Scientist: The target is a GNAT family acetyltransferase from Bacillaceae: MITITPVKEQTKEDYDSFFKQEQDKEKLFNETWVQEHGYFLELDGQQLGFFVLYPINDKKVWLRRLVMSEQTNPALLIMVFDWISEKAKAQKFKELYVHVQDSSTSPLLEMNRFNETYEPPVHDPKDVDWFMKEL

The starting binder is a nanobody: EVQLVESGGGLVQPGGSLTLSCAASGFTSRIILMAWYRQAPGKKRELVAGIIGDSYTRYMDSVKGRFTISRDNAKNSVYLQMNSLRAEDTAVYYCAAVTSSPNFPSYWGQGTLVTVSS

Numbering each chain sequentially, how does the design sit?

Colleague: All structures and binding effects here are computed, not measured. The nanobody covers a largely helical, hydrophobic patch including target Pro74, Leu77, Ile78, Pro107, Leu108 and Met111. Its three binding loops, CDR1 to CDR3, all take part, while its framework Tyr37 hydrogen-bonds to target Glu110.

Scientist: Suppose I claim that the p.Arg58Lys candidate and the starting design bind about equally. True or false?

Colleague: True, as predicted. In CDR2, lysine keeps arginine's packing and backbone hydrogen bond with target Met111. It loses a salt bridge to target Asp82 but also a like-charge encounter with Arg113, which may compensate.

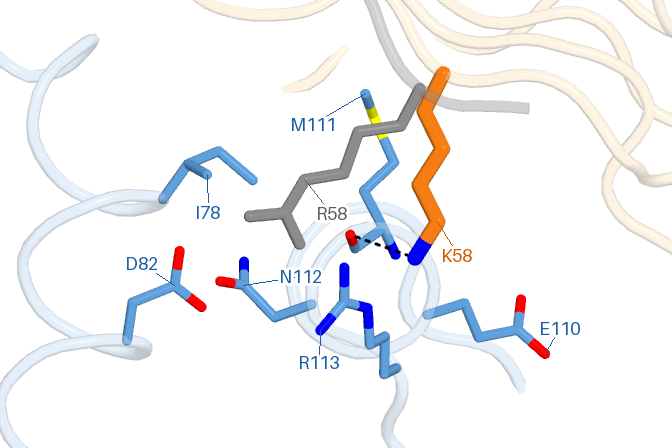
The p.Arg58Lys substitution, old side chain gray and new orange, with target residues including Asp82, Met111 and Arg113 in blue. Throughout, dashed lines are the polar contacts of just the one model drawn; a bond that most other predictions lack is treated as absent in the text.

Scientist: Choose a label for p.Phe104Val: beneficial, detrimental or neutral.

Colleague: Detrimental, by prediction. This CDR3 phenylalanine rests against target Pro74, Leu77 and Leu108. Valine may be too short to replace it, though the candidate cannot be placed reliably.

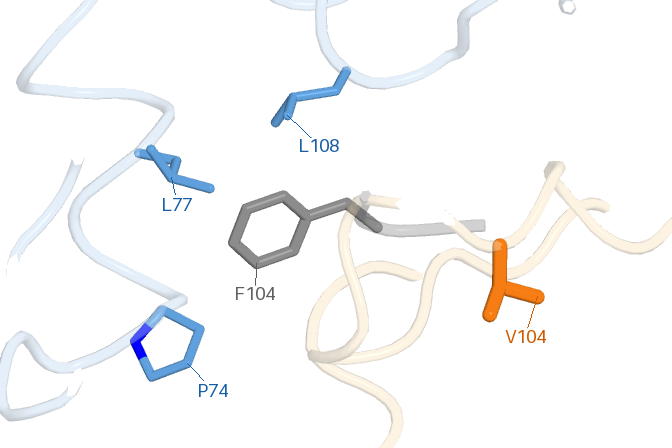
The p.Phe104Val candidate laid onto the earlier pose, beside target Pro74, Leu77 and Leu108.

Scientist: Is binding preserved with p.Leu33Gly?

Colleague: Yes, predicted binding is essentially preserved. Glycine gives up this CDR1 leucine's contacts with target Ile78, Leu108 and Met111, so the contacts don't explain the tolerance.

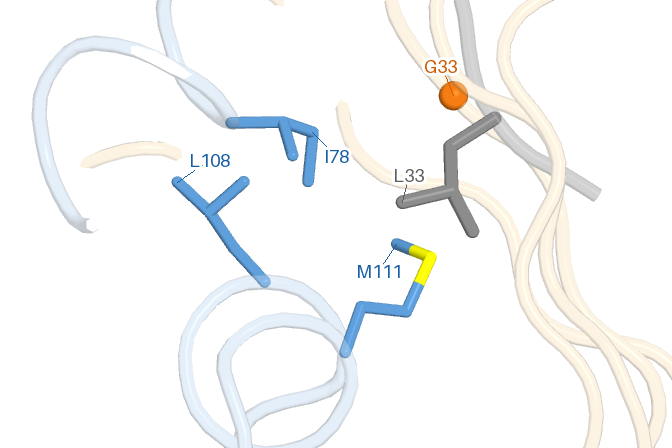
The p.Leu33Gly site with target Ile78, Leu108 and Met111.

Scientist: I wonder whether p.Tyr56Met makes a weaker binder.

Colleague: Not weaker, just equivalent in the model. Either side chain lets CDR2 lean on target Ile78, suggesting that the ring is dispensable.

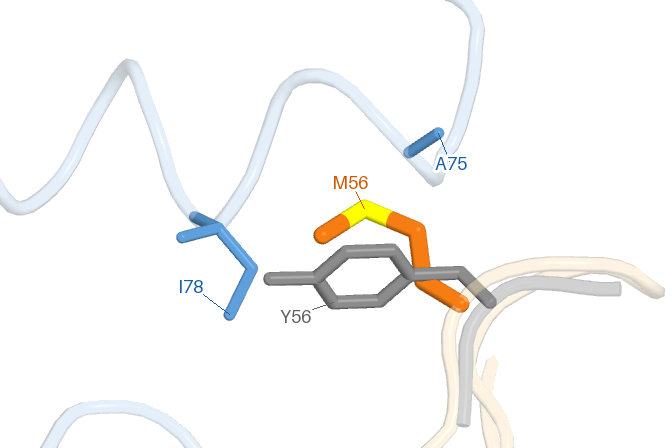
The p.Tyr56Met site near target Ala75 and Ile78, with the old binder laid onto the new pose.

Scientist: True or false: p.Gly50Asn weakens binding.

Colleague: True, it is predicted to be far weaker. This CDR2 glycine only grazes target Met111. There may be little room for a side chain, but the candidate has no dependable pose to confirm that.

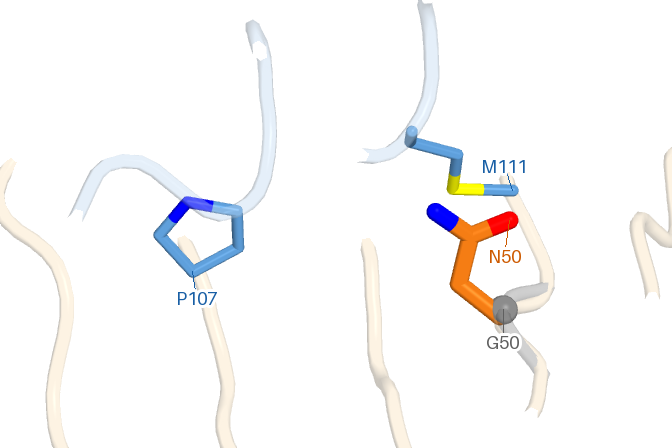
The p.Gly50Asn candidate laid onto the earlier pose, near target Pro107 and Met111.

Scientist: What happens to affinity with p.Ser100Met?

Colleague: Predicted affinity rises. In CDR3, serine just brushes target Pro74, whereas methionine lies against Glu70 and Thr72, so its reach probably helps. Binder Lys44 also gains a hydrogen bond to target Tyr118, and binder Phe104 meets target Met68. This candidate replaces the starting design as the running best.

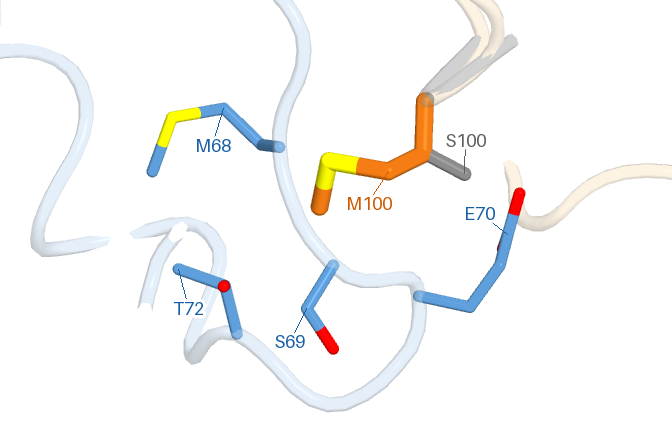
The p.Ser100Met site near target Glu70 and Thr72, with the old binder laid onto the new pose.

Scientist: My claim is that p.Asn103Ser binds about as well as the running best. True?

Colleague: True, by prediction. The CDR3 asparagine hardly reaches target Arg65 and serine makes no lasting contact, so little seems lost.

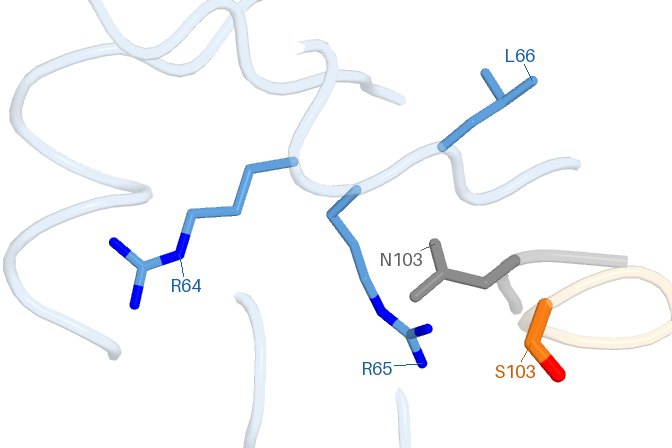
The p.Asn103Ser site with target Arg64, Arg65 and Leu66.

Scientist: Is p.Asn103Leu beneficial, detrimental or neutral?

Colleague: Beneficial, in the model. Leucine nestles against target Leu66, Leu77 and Leu108, plausibly burying hydrophobic surface that asparagine and serine leave unused. Binder Phe104 meanwhile trades target Met68 and Leu77 for Val98 and Leu109. The substitution joins Met100 in the running best.

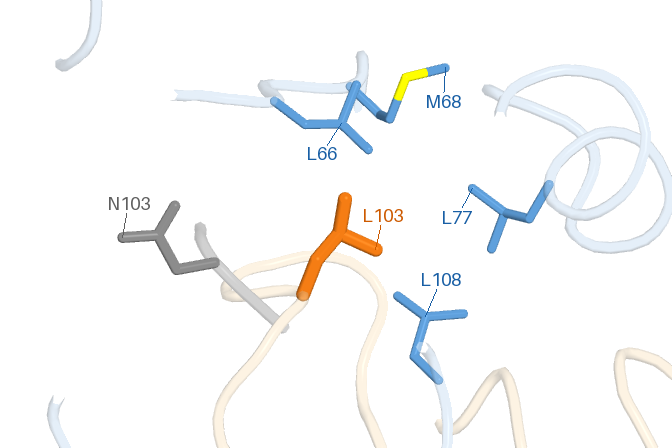
The p.Asn103Leu site near target Leu66, Leu77 and Leu108, with the old binder laid onto the new pose.

Scientist: Does p.Phe104Lys preserve binding?

Colleague: No, predicted binding is greatly reduced. Phenylalanine sits among target Leu66, Val98, Leu108 and Leu109, while lysine finds no stable contact. The pose shifts, and binder Lys44 loses its hydrogen bond. Taken with valine, this suggests the site needs hydrophobic bulk.

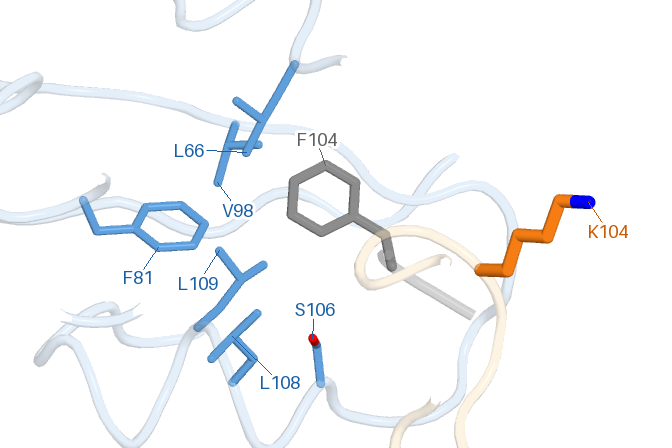
The p.Phe104Lys site with target Leu66, Val98, Leu108 and Leu109.

Scientist: Can you tell me whether p.Gly50Gln makes a weaker binder?

Colleague: Yes, a far weaker one is predicted. Glutamine presses on target Met111, which glycine only skims, but binder Lys44 and Arg58 lose touch with target Tyr118 and Arg113, respectively. Crowding or burial of a polar amide could explain both this and the asparagine result.

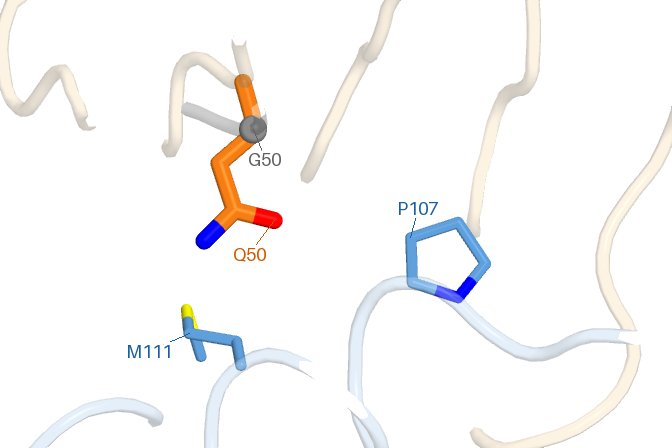
The p.Gly50Gln site with target Pro107 and Met111.

Scientist: True or false: p.Met100Asp weakens binding.

Colleague: True, as modelled. Aspartate loses methionine's contacts with target Glu70, Thr72 and Pro74, and binder Leu103 leaves the target's leucines. A short, negative side chain probably sits poorly near acidic Glu70.

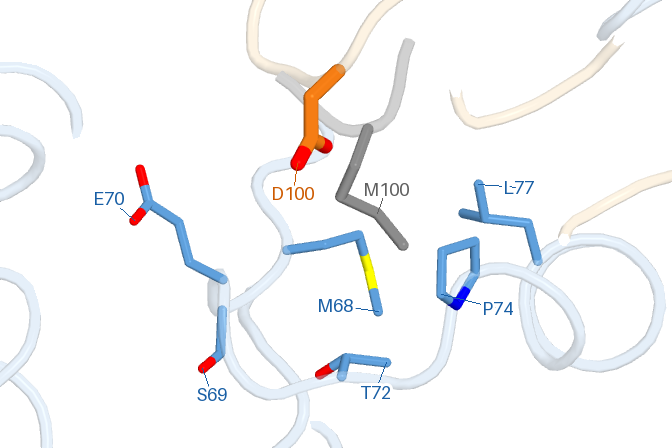
The p.Met100Asp site with target Glu70, Thr72 and Pro74.

Scientist: How does affinity respond to p.Ser101Gly?

Colleague: Computed affinity falls. This CDR3 serine's faint contact with target Glu70 disappears, binder Met100 loses target Thr72, and binder Leu103 loses target Leu66. Glycine may loosen the loop.

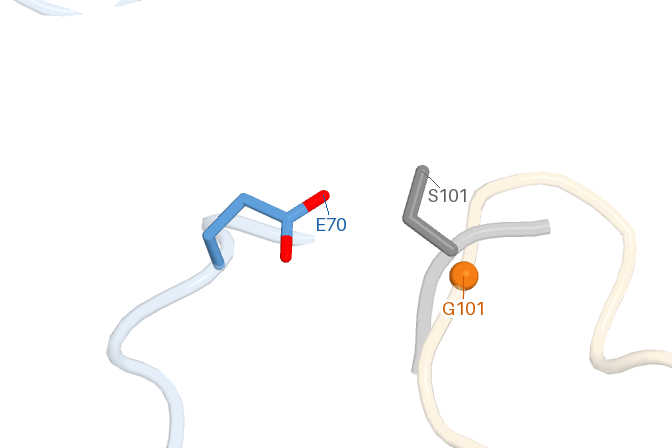
The p.Ser101Gly site with target Glu70.

Scientist: Suppose I say p.Tyr56Glu and the running best bind about equally. True or false?

Colleague: True, the predictions are similar. Glutamate keeps tyrosine's contact with target Ile78 but not Met111, and binder Arg58 stops resting on target Arg113. As with methionine, the position appears tolerant.

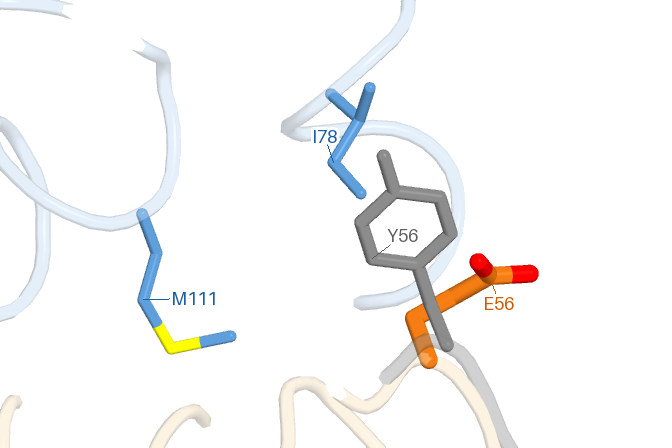
The p.Tyr56Glu site with target Ile78 and Met111.

Scientist: Which label fits p.Ser101Lys: beneficial, detrimental or neutral?

Colleague: Neutral, by prediction. Lysine meets target Glu70 more fully than serine and forms a salt bridge with Asp24. The cost of desolvating and ordering it may cancel those gains.

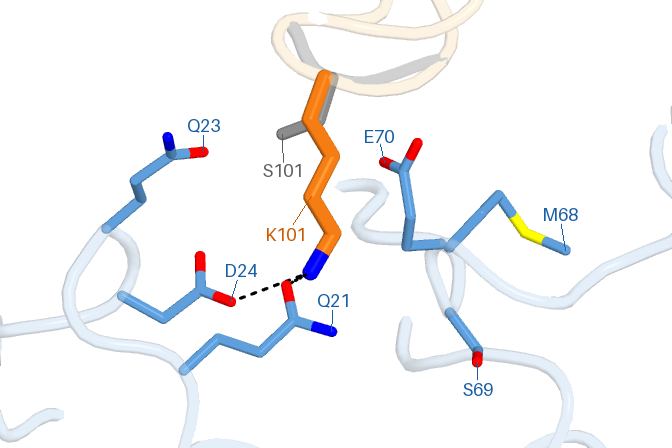
The p.Ser101Lys site with target Asp24 and Glu70.

Scientist: Is binding preserved in the p.Pro105Arg candidate?

Colleague: Yes, essentially, in the model. Both side chains at this CDR3 position merely brush target Asp102, and arginine gains no salt bridge.

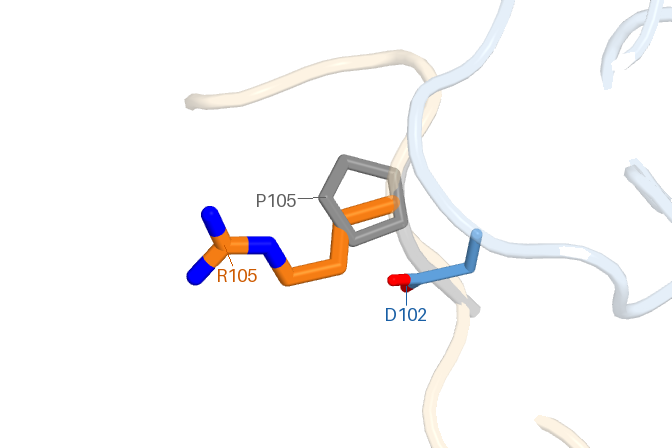
The p.Pro105Arg site with target Asp102.

Scientist: I wonder if p.Ile32Val gives a weaker binder.

Colleague: Not weaker; it is predicted to be stronger, and is carried forward. Like isoleucine, the smaller valine holds CDR1 against target Pro74 and Leu77, while binder Ile52 loses target Pro74. These contacts don't explain the gain.

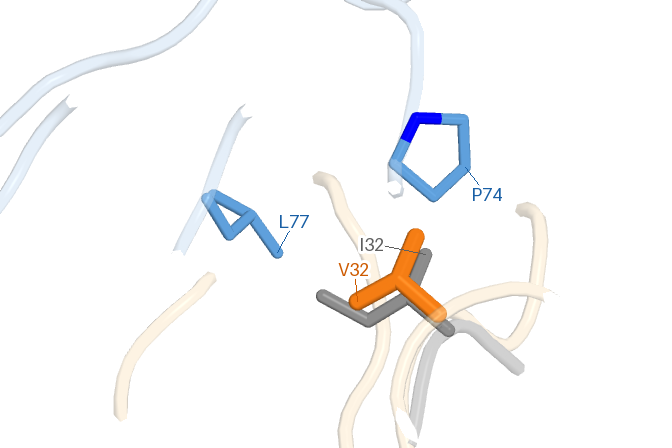
The p.Ile32Val site with target Pro74 and Leu77.

Scientist: Which design is best overall?

Colleague: It is p.Ile32Val/p.Ser100Met/p.Asn103Leu, predicted to bind far better than the start, with a confidently modelled interface: EVQLVESGGGLVQPGGSLTLSCAASGFTSRIVLMAWYRQAPGKKRELVAGIIGDSYTRYMDSVKGRFTISRDNAKNSVYLQMNSLRAEDTAVYYCAAVTMSPLFPSYWGQGTLVTVSS

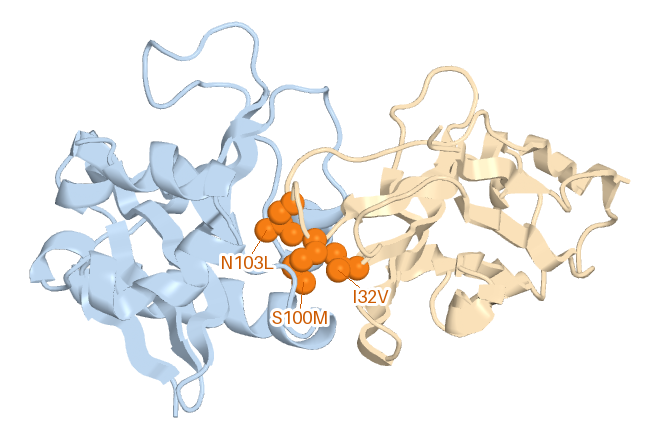
The whole final complex, target pale blue and binder pale orange, with binder Val32, Met100 and Leu103 as orange spheres.

Scientist: What does this target want from a binder?

Colleague: The predictions favor hydrophobic coverage from CDR3: bulky Phe104 against target Leu66, Val98, Leu108 and Leu109, aliphatic Leu103 among the target's leucines, and long, uncharged Met100 along target Met68, Glu70, Thr72 and Pro74. In CDR1, they prefer valine to isoleucine at position 32. Binder Tyr37, Ile52 and Trp108 also line the interface, though no substitution tests them.

Binder positions 33, 56, 58 and 105 tolerate the substitutions tried, and an added salt bridge from position 101 brings no predicted gain. The predictions favor keeping binder Gly50 over an amide side chain, and avoiding valine or lysine at 104, aspartate at 100 and glycine at 101.